Side-chain substitutions in an antibody Fv against the chaperone NapD

The target is the chaperone NapD from Pseudomonadota: MNIASLVVRAKPEDFAVVHDFLKQVPGVEVQGESLETGRIVVTVEDGEGWSVTDSILKVNLGPRVQGVTLAYEYTDEGLENLEA

The starting Fv, numbered sequentially along its heavy (H:) and light (L:) chains: VH: QVQLVESGGGVVRPGRSLRLSCAASGFTFSSYNMNWVRQAPGKGLEWVAYISDDSSRIYYRDSVKGRFTISRDDSKNTLYLQMNSLRTEDTAVYYCARKGIVEIGPWTFHAGLDVWGLGTTVTVSS VL: DIVMTQSPLSLSVTPGEPASISCRSSQSLLFFDDIYLLDWYLQKPGHSPQLLIYLASNRDSGVPDRFSGSGSGTEYTLKISRVEAEDVGVYYCMQSIRSPHTFGQGTKLEIK

Here is the predicted structure of the unmutated complex.
Amino acid sequence: MNIASLVVRAKPEDFAVVHDFLKQVPGVEVQGESLETGRIVVTVEDGEGWSVTDSILKVNLGPRVQGVTLAYEYTDEGLENLEA
Amino acid sequence: QVQLVESGGGVVRPGRSLRLSCAASGFTFSSYNMNWVRQAPGKGLEWVAYISDDSSRIYYRDSVKGRFTISRDDSKNTLYLQMNSLRTEDTAVYYCARKGIVEIGPWTFHAGLDVWGLGTTVTVSS
Amino acid sequence: DIVMTQSPLSLSVTPGEPASISCRSSQSLLFFDDIYLLDWYLQKPGHSPQLLIYLASNRDSGVPDRFSGSGSGTEYTLKISRVEAEDVGVYYCMQSIRSPHTFGQGTKLEIK
Repeated sequence: MNIASLVVRAKPEDFAVVHDFLKQVPGVEVQGESLETGRIVVTVEDGEGWSVTDSILKVNLGPRVQGVTLAYEYTDEGLENLEA
Repeated sequence: QVQLVESGGGVVRPGRSLRLSCAASGFTFSSYNMNWVRQAPGKGLEWVAYISDDSSRIYYRDSVKGRFTISRDDSKNTLYLQMNSLRTEDTAVYYCARKGIVEIGPWTFHAGLDVWGLGTTVTVSS
Repeated sequence: DIVMTQSPLSLSVTPGEPASISCRSSQSLLFFDDIYLLDWYLQKPGHSPQLLIYLASNRDSGVPDRFSGSGSGTEYTLKISRVEAEDVGVYYCMQSIRSPHTFGQGTKLEIK
């Protein structure tokens, strides 16, 4: 497992809290957001001392996070596509 | 006018240190993620390091990890690259570059290195 | 590391004619909803690089509309509909989906 992209849903007023939390999750990089639709889109990559899978779990447990959708996932050992 | 100006380059022997500075003006520096990109003589572009707007995310290319340190001082609108244990293969022009912020429909994305400095030359030779 | 492979590495074009530069990535650059983390840059002789295209297909402010970007997955193309003398330089693609961020090796465009 090497990289994933996630759609994180939250109320617009909670974006500051969610951003602060996402900054604590290893390998997570915020790439964009939409206040209008309550969504933050991030990439998650693996690194020394953490895995993409562990970081995805942490994002799901974030304060004020209403939901997380896996948009895309890629691994060096084989290609894995987003599941519907 | 949006501008980035690098300084601190020079000629040094292997094993020595240099500190590069990048002075930003004409935009809210603290809102932008920043990068260093280098170009060896006659070669292509090579990404070196990244720092997020609040310094919470810092990444390096493997060949400089442990030797180079990227940092920022938002009160001085300045990006830094501390380069320790320099090697001849670090010889290059070093650019600082701003990661842009763009709007597409209802979305705001971090996308594109939209502002580059003029570069500062680092030569490592014995 | 994601390898970015450009072709051709050198291109000689008659003014007014089209040019096309390809960039292939070793992994998909798809991020979200048809957004691809792929940029194009031009470095004119003696100058710093400048952004042309971001997110595969969006022109940066001030870039002439004769430049266009397209592609998806692992294959991307920069097109110049009518090459002008000011377009001379080296063109680079770059991915930013995964650290380390990587550039293609560059494509030198010259005027015949």

All structures and binding outcomes described here are computed predictions rather than measurements.

1. L:Leu30Ile + L:Ser99Thr outperforms the starting design in silico and becomes the current lead. In CDR-L1, isoleucine keeps leucine's contact with NapD Tyr72 and also reaches Tyr74. In CDR-L3, threonine retains the backbone hydrogen bond to NapD Glu45 while adding a side-chain hydrogen bond and packing there. L:Arg98 loses its salt bridge to NapD Asp76. Both new side chains are beta-branched and may fit more snugly, but their contributions cannot be separated.

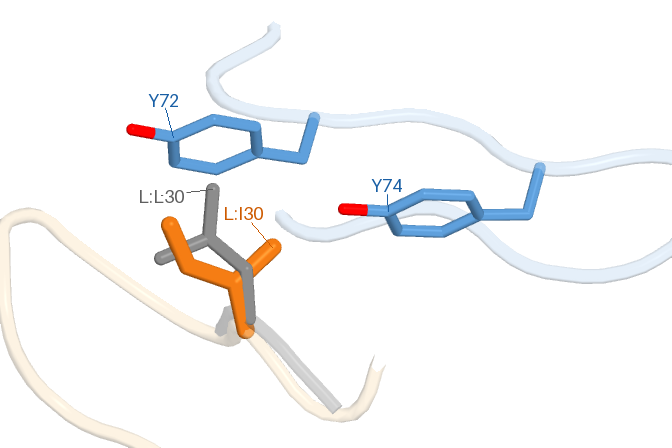
L:Leu30Ile beside NapD Tyr72 and Tyr74, with the old side chain in gray, the new one in orange and target residues in blue. Only one of the repeated predictions is pictured each time, with dashes for its possible hydrogen bonds; only those that persist from model to model count as bonds in the text.

2. H:Asn33Arg is expected to enhance affinity and is carried forward. The asparagine in CDR-H1 only grazes NapD Glu29, whereas arginine forms a salt bridge with it and hydrogen-bonds to the backbone of neighboring Val30. The likely advantage is reach combined with charge: one long, positive side chain engages both an acid and the strand that carries it.

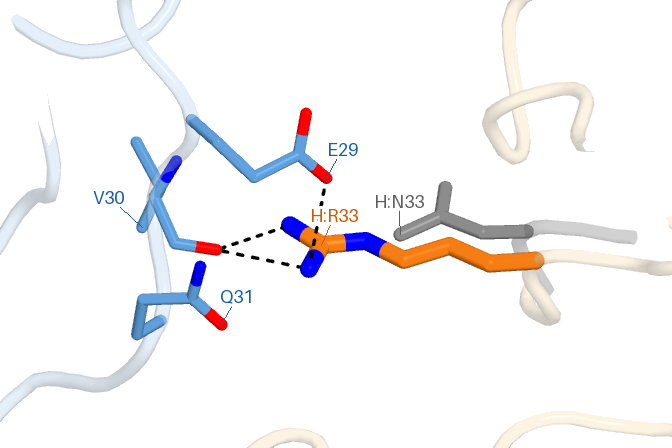
H:Asn33Arg with NapD Glu29, Val30 and Gln31.

3. H:Pro106Ala leaves predicted affinity about the same, so the current lead stays. Like proline, alanine at this CDR-H3 position hydrogen-bonds through its backbone to NapD Ser34 and rests against Glu36. A few contacts shift elsewhere, but neither local interaction appears to need the proline ring.

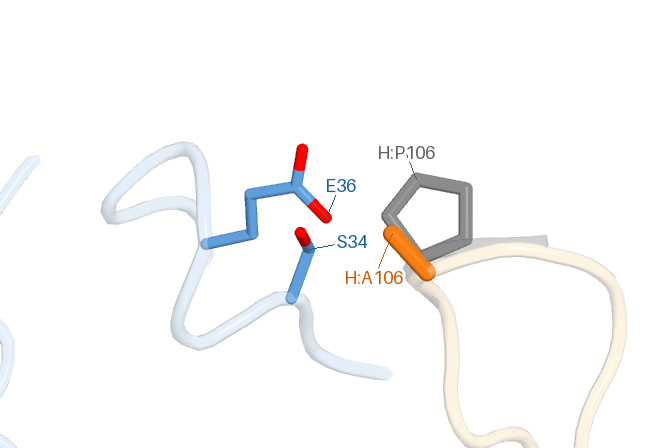
H:Pro106Ala next to NapD Ser34 and Glu36.

4. H:Pro106Phe + L:Thr99Tyr performs on a par with the current lead in silico and is not kept. Phenylalanine makes the same contacts with NapD Ser34 and Glu36 as proline. Tyrosine preserves the backbone bond and packing at NapD Glu45, but its side chain hydrogen-bonds to Glu29 instead, possibly an even trade.

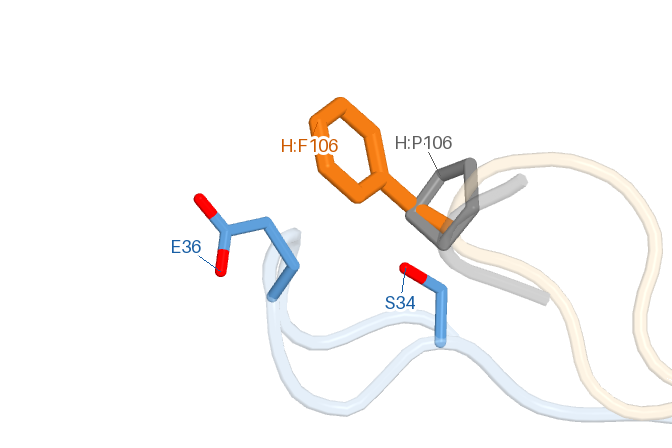
H:Pro106Phe with NapD Ser34 and Glu36.

5. With L:Phe31Tyr, the modelled interaction gets weaker, and the mutant is set aside. The CDR-L1 phenylalanine lies across the NapD strand residues Ser5, Gln31, Val41, Val42 and Thr43, with a backbone hydrogen bond to Ser5. Tyrosine adds a bond to the Val41 backbone but loses the Val42 contact, and H:Ser56 comes away from NapD Lys23. A partly buried hydroxyl needs room and must shed water, which may cost more here than its hydrogen bond repays.

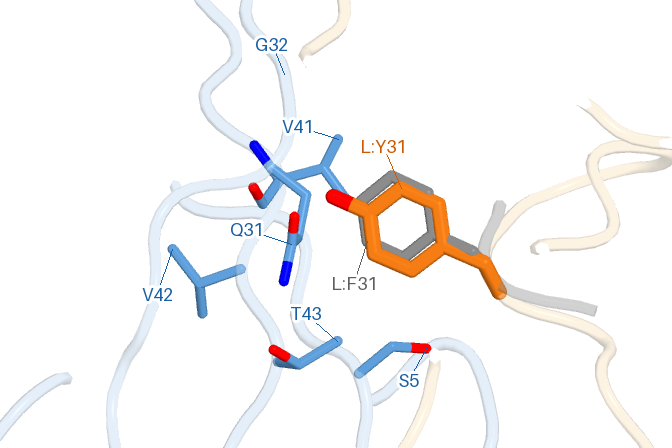
L:Phe31Tyr among NapD Ser5, Gln31, Val41, Val42 and Thr43.

6. L:Ser28Trp + L:Arg98Val makes little difference to computed binding, and neither substitution is retained. Serine contacts NapD Tyr74, while the much larger tryptophan merely brushes Tyr72. Valine keeps arginine's packing against NapD Met1 and Ile3 and adds Glu45, suggesting that these contacts need no positive charge.

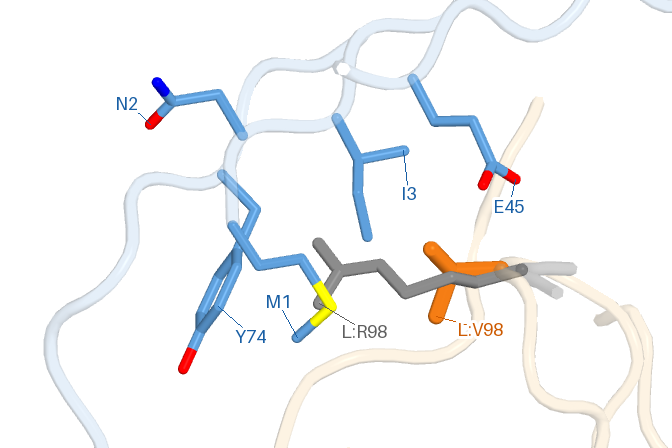
L:Arg98Val near NapD Met1, Ile3 and Glu45.

7. H:Arg33Gln + L:Leu37Phe is expected to reduce affinity sharply and is dropped. Glutamine still hydrogen-bonds to NapD Glu29, but the salt bridge and the bond to the Val30 backbone disappear. Phenylalanine settles against NapD Gln31, which leucine only skims. Losing the arginine is a plausible cause, given its benefit in mutant 2, although the added light-chain bulk may also contribute.

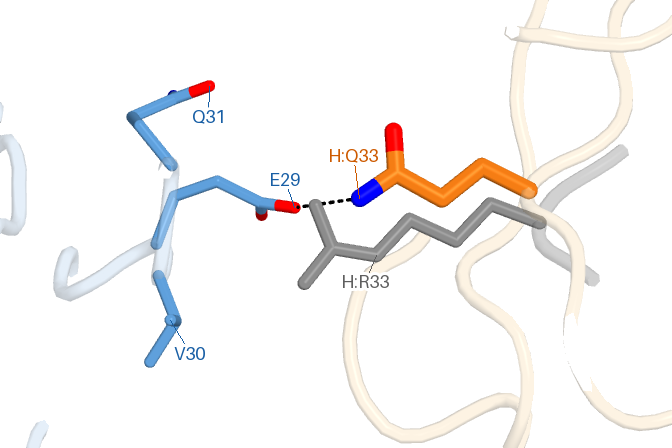
H:Arg33Gln facing NapD Glu29, Val30 and Gln31.

8. H:Tyr50Asp underperforms in silico by a wide margin, so tyrosine stays. This CDR-H2 tyrosine both lies against NapD Glu29 and hydrogen-bonds to it, whereas aspartate makes no lasting target contact. H:Arg33 also loses its bond to NapD Val30. H:Arg57 and H:Tyr59 pick up interactions with Glu29 without rescuing the mutant. The short acid probably both leaves a gap and puts negative charge near the target's carboxylate.

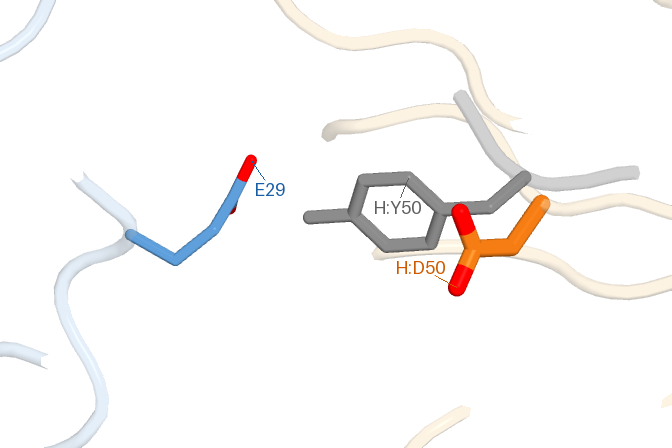
H:Tyr50Asp and NapD Glu29.

9. The modelled interaction weakens with H:His110Asp, which is discarded. Both residues form the same backbone-to-backbone hydrogen bond with NapD Gln31, so the contacts do not explain the result. Repulsion from the target's Glu29 and Glu33, on that same strand, is one possibility.

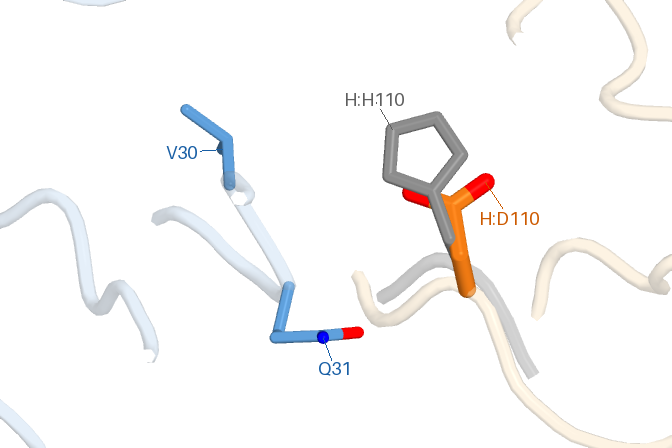
H:His110Asp alongside NapD Val30 and Gln31.

10. H:Ser56Tyr has no clear effect on expected affinity, and the current lead stands. Serine and tyrosine each touch Lys23 on a NapD helix. The ring finds no additional partner, so the extra size seems to offer little at this CDR-H2 position.

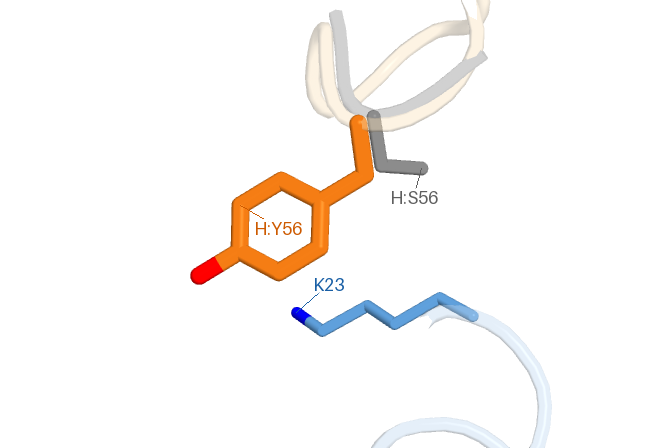
H:Ser56Tyr beside NapD Lys23.

11. H:Tyr50Phe + H:Ser56Gln is predicted to reduce affinity and is not adopted. Phenylalanine lacks the hydroxyl that bonds to NapD Glu29 and is left with only a glancing contact. Glutamine hardly reaches NapD Lys23, H:Arg57 stops packing against that lysine, and L:Arg98 loses contact with NapD Met1. Taken with mutant 8, this suggests that the tyrosine's hydrogen bond matters, though the paired substitution prevents a firm assignment.

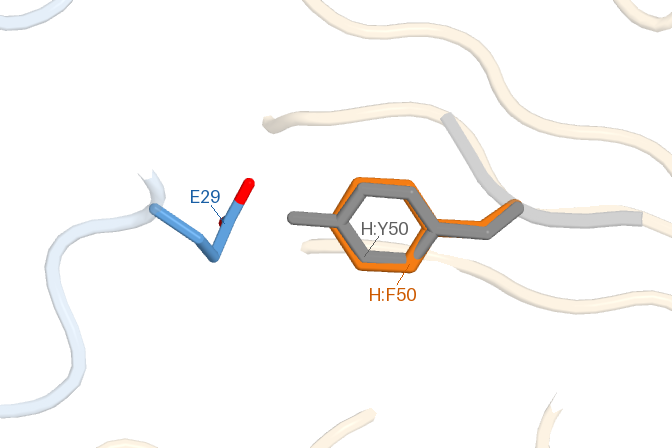
H:Tyr50Phe with NapD Glu29.

12. L:Ser28Asp + L:Arg98Lys roughly matches the current lead in silico and does not replace it. Aspartate contacts NapD Tyr74 as serine does, and L:Ile30 also meets that ring. Lysine stays against NapD Ile3, gives up Met1 and forms a salt bridge with Asp46. Salt bridges open to water often contribute little, which may be the case here.

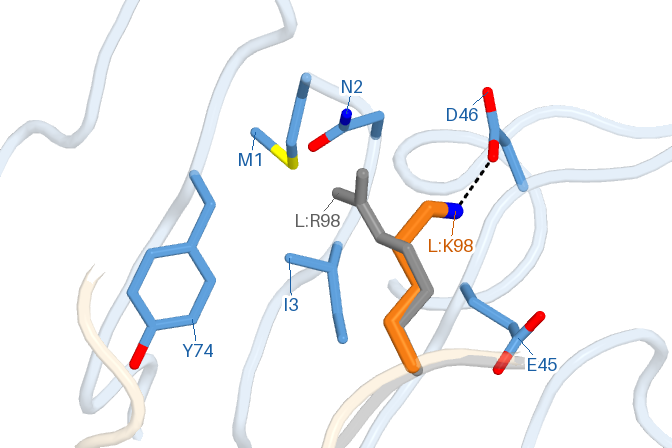
L:Arg98Lys near NapD Met1, Ile3 and Asp46.

13. For H:Tyr59Leu + H:Phe109Leu, predicted binding is essentially unchanged, and the pair is left behind. H:Tyr59 has only faint contacts with NapD Gly27 and Glu29, and its replacement has none that persist. H:Phe109 covers NapD Gly32, while leucine sits loosely near Gln31, Gly32 and Val41. H:Arg57 and L:Phe32 also shed some contacts, yet neither replaced ring appears essential.

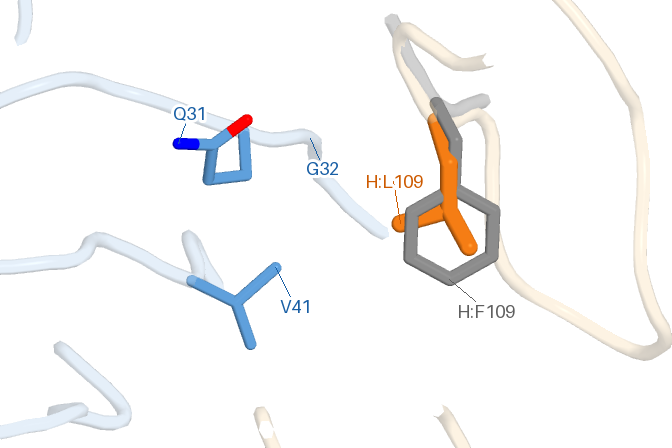
H:Phe109Leu with NapD Gln31, Gly32 and Val41.

14. L:Ser28Arg is about neutral in silico, so serine remains. The contact moves from NapD Tyr74 to Tyr72. Together with the paired tryptophan and aspartate substitutions, this suggests that the position has little preference for size or charge.

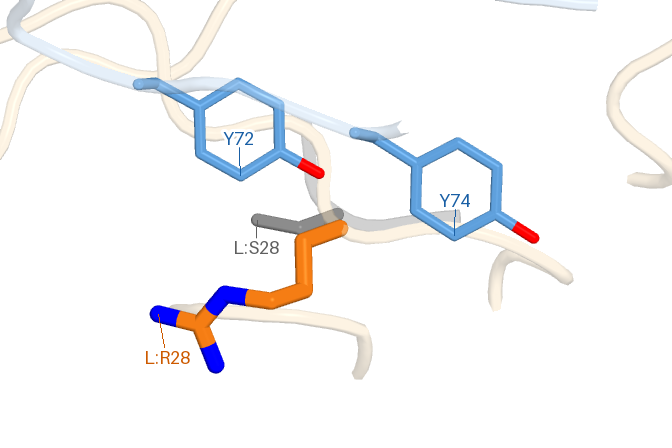
L:Ser28Arg beside NapD Tyr72 and Tyr74.

15. With L:Phe31Leu, the modelled interaction gets stronger, and this mutant becomes the current lead. Leucine keeps the backbone hydrogen bond to NapD Ser5 and the packing against Gln31 and Val41, but gives up the ring's packing against Ser5, Val42 and Thr43. Elsewhere, H:Trp107 gains NapD Gly32 and L:Ser28 gains NapD Tyr72. The contacts alone do not account for the gain. The order of leucine, then phenylalanine, then tyrosine suggests a tight site that accommodates a smaller nonpolar side chain more comfortably.

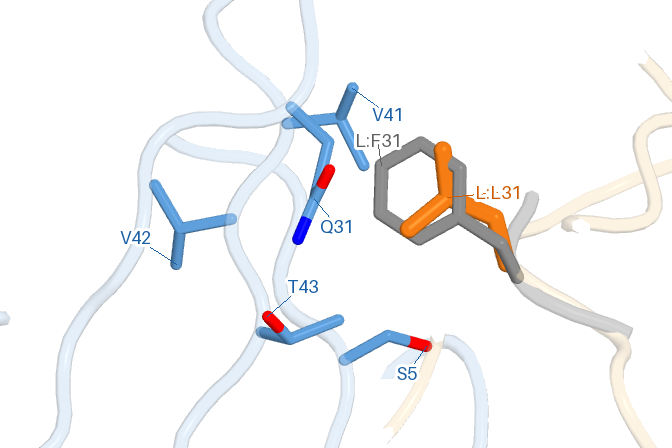
L:Phe31Leu among NapD Ser5, Gln31, Val41, Val42 and Thr43.

16. Expected affinity holds steady with H:Thr108Leu, which is not taken forward. Either residue pairs its backbone with that of NapD Glu33. Because this hydrogen bond uses no side-chain atoms, it can plausibly survive a switch from polar to nonpolar at little cost.

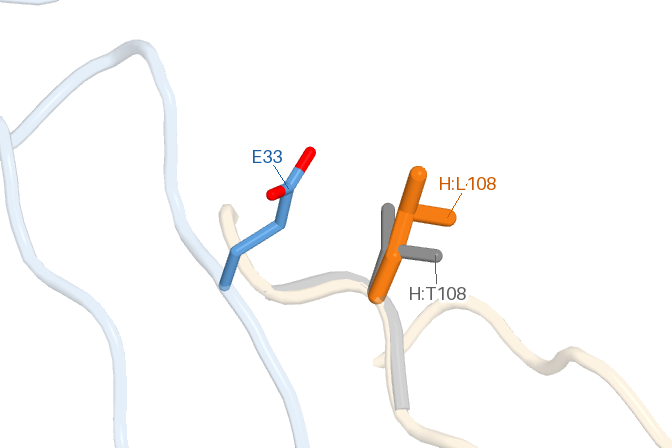
H:Thr108Leu next to NapD Glu33.

17. H:Trp107Phe comes out about level with the current lead in silico, and tryptophan is retained. Tryptophan spreads over NapD Gly32, Glu33, Ser34, Arg39 and Val41. Phenylalanine keeps all but Gly32, while H:Pro106 gains a contact with NapD Thr37. A smaller aromatic ring seems sufficient for this patch.

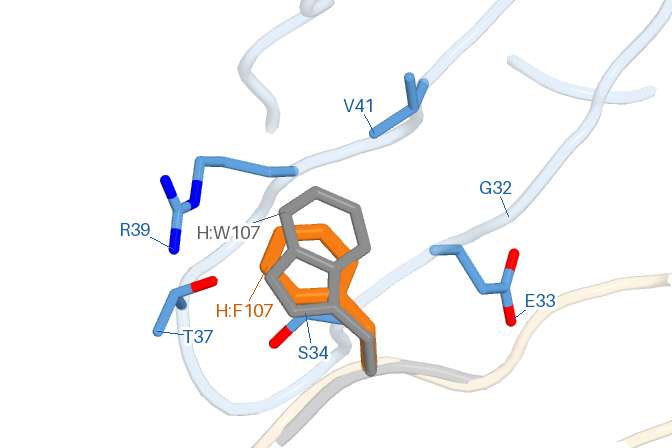
H:Trp107Phe against NapD Gly32, Glu33, Ser34, Arg39 and Val41.

18. L:Thr99Tyr alone produces no appreciable change in the modelled interaction, so threonine stays. As in mutant 4, tyrosine keeps the backbone bond and packing at NapD Glu45 while moving its side-chain hydrogen bond to Glu29, which it now also leans against. L:Arg98 regains its salt bridge to NapD Asp76. The two hydroxyl-bearing residues seem to offer comparable ways of engaging the target's acids.

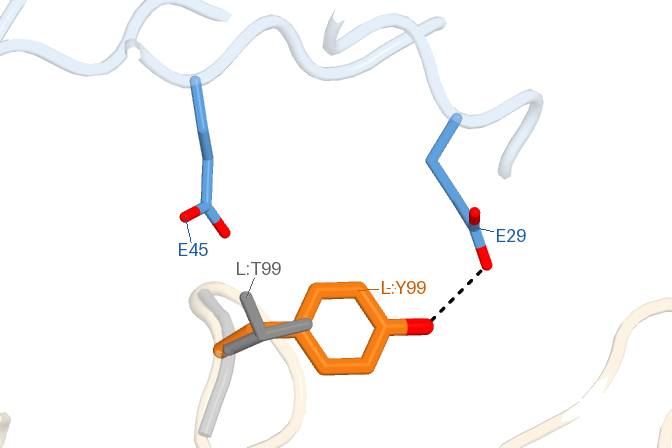
L:Thr99Tyr with NapD Glu29 and Glu45.

The best design overall is mutant 15, which carries H:Asn33Arg + L:Leu30Ile + L:Phe31Leu + L:Ser99Thr. It far outperforms the starting design in silico, and its interface is predicted with confidence.

Its sequence is: VH: QVQLVESGGGVVRPGRSLRLSCAASGFTFSSYRMNWVRQAPGKGLEWVAYISDDSSRIYYRDSVKGRFTISRDDSKNTLYLQMNSLRTEDTAVYYCARKGIVEIGPWTFHAGLDVWGLGTTVTVSS VL: DIVMTQSPLSLSVTPGEPASISCRSSQSLILFDDIYLLDWYLQKPGHSPQLLIYLASNRDSGVPDRFSGSGSGTEYTLKISRVEAEDVGVYYCMQSIRTPHTFGQGTKLEIK

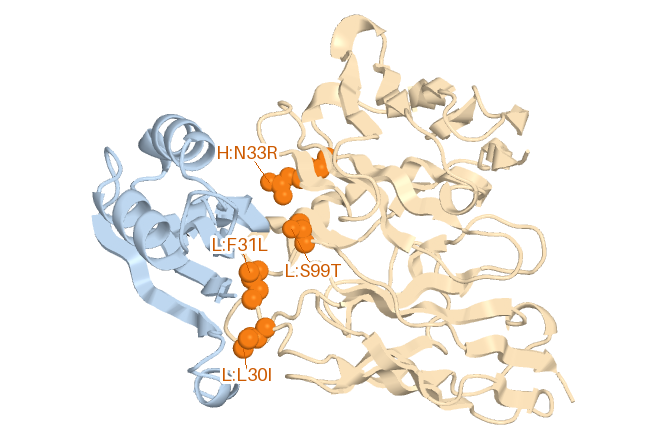
The whole final complex, with NapD in pale blue, the Fv in pale orange and the side chains that differ from the start as orange spheres.

The predictions favor, above all, a binder that meets NapD Glu29 with positive charge and hydrogen-bond donors. H:Arg33 supplies the salt bridge and also reaches the target's Val30 backbone, while H:Tyr50 provides a hydroxyl and a ring for packing. Nearby, H:Asp54 pairs with NapD Lys23, and H:Arg57 bonds to the backbone of NapD Leu22, Lys23, Val25 and Val28, although no mutant tests these two positions directly.

Along the NapD strand from Gln31 to Ser34, the modelled CDR-H3 holds on largely through backbone hydrogen bonds. This may explain why H:106, H:108 and H:109 tolerate the replacements tried. At H:107, either tryptophan or phenylalanine serves to cover the patch around NapD Arg39 and Val41.

In the light chain, the predictions favor a moderately sized nonpolar residue at L:31, with leucine against NapD Gln31 and Val41. They also favor L:Ile30 and L:Thr99 as a pair, facing NapD Tyr72 and Glu45 respectively, with tyrosine a comparable option at L:99.

The computed results argue against aspartate at H:50 or H:110 and against tyrosine at L:31. Less directly, they also argue against removing the charge of H:Arg33 or the hydroxyl of H:Tyr50. Extra bulk at H:56 or L:28 brings no predicted benefit, so a side chain's fit and charge appear to be better guides here than the amount of target surface it touches.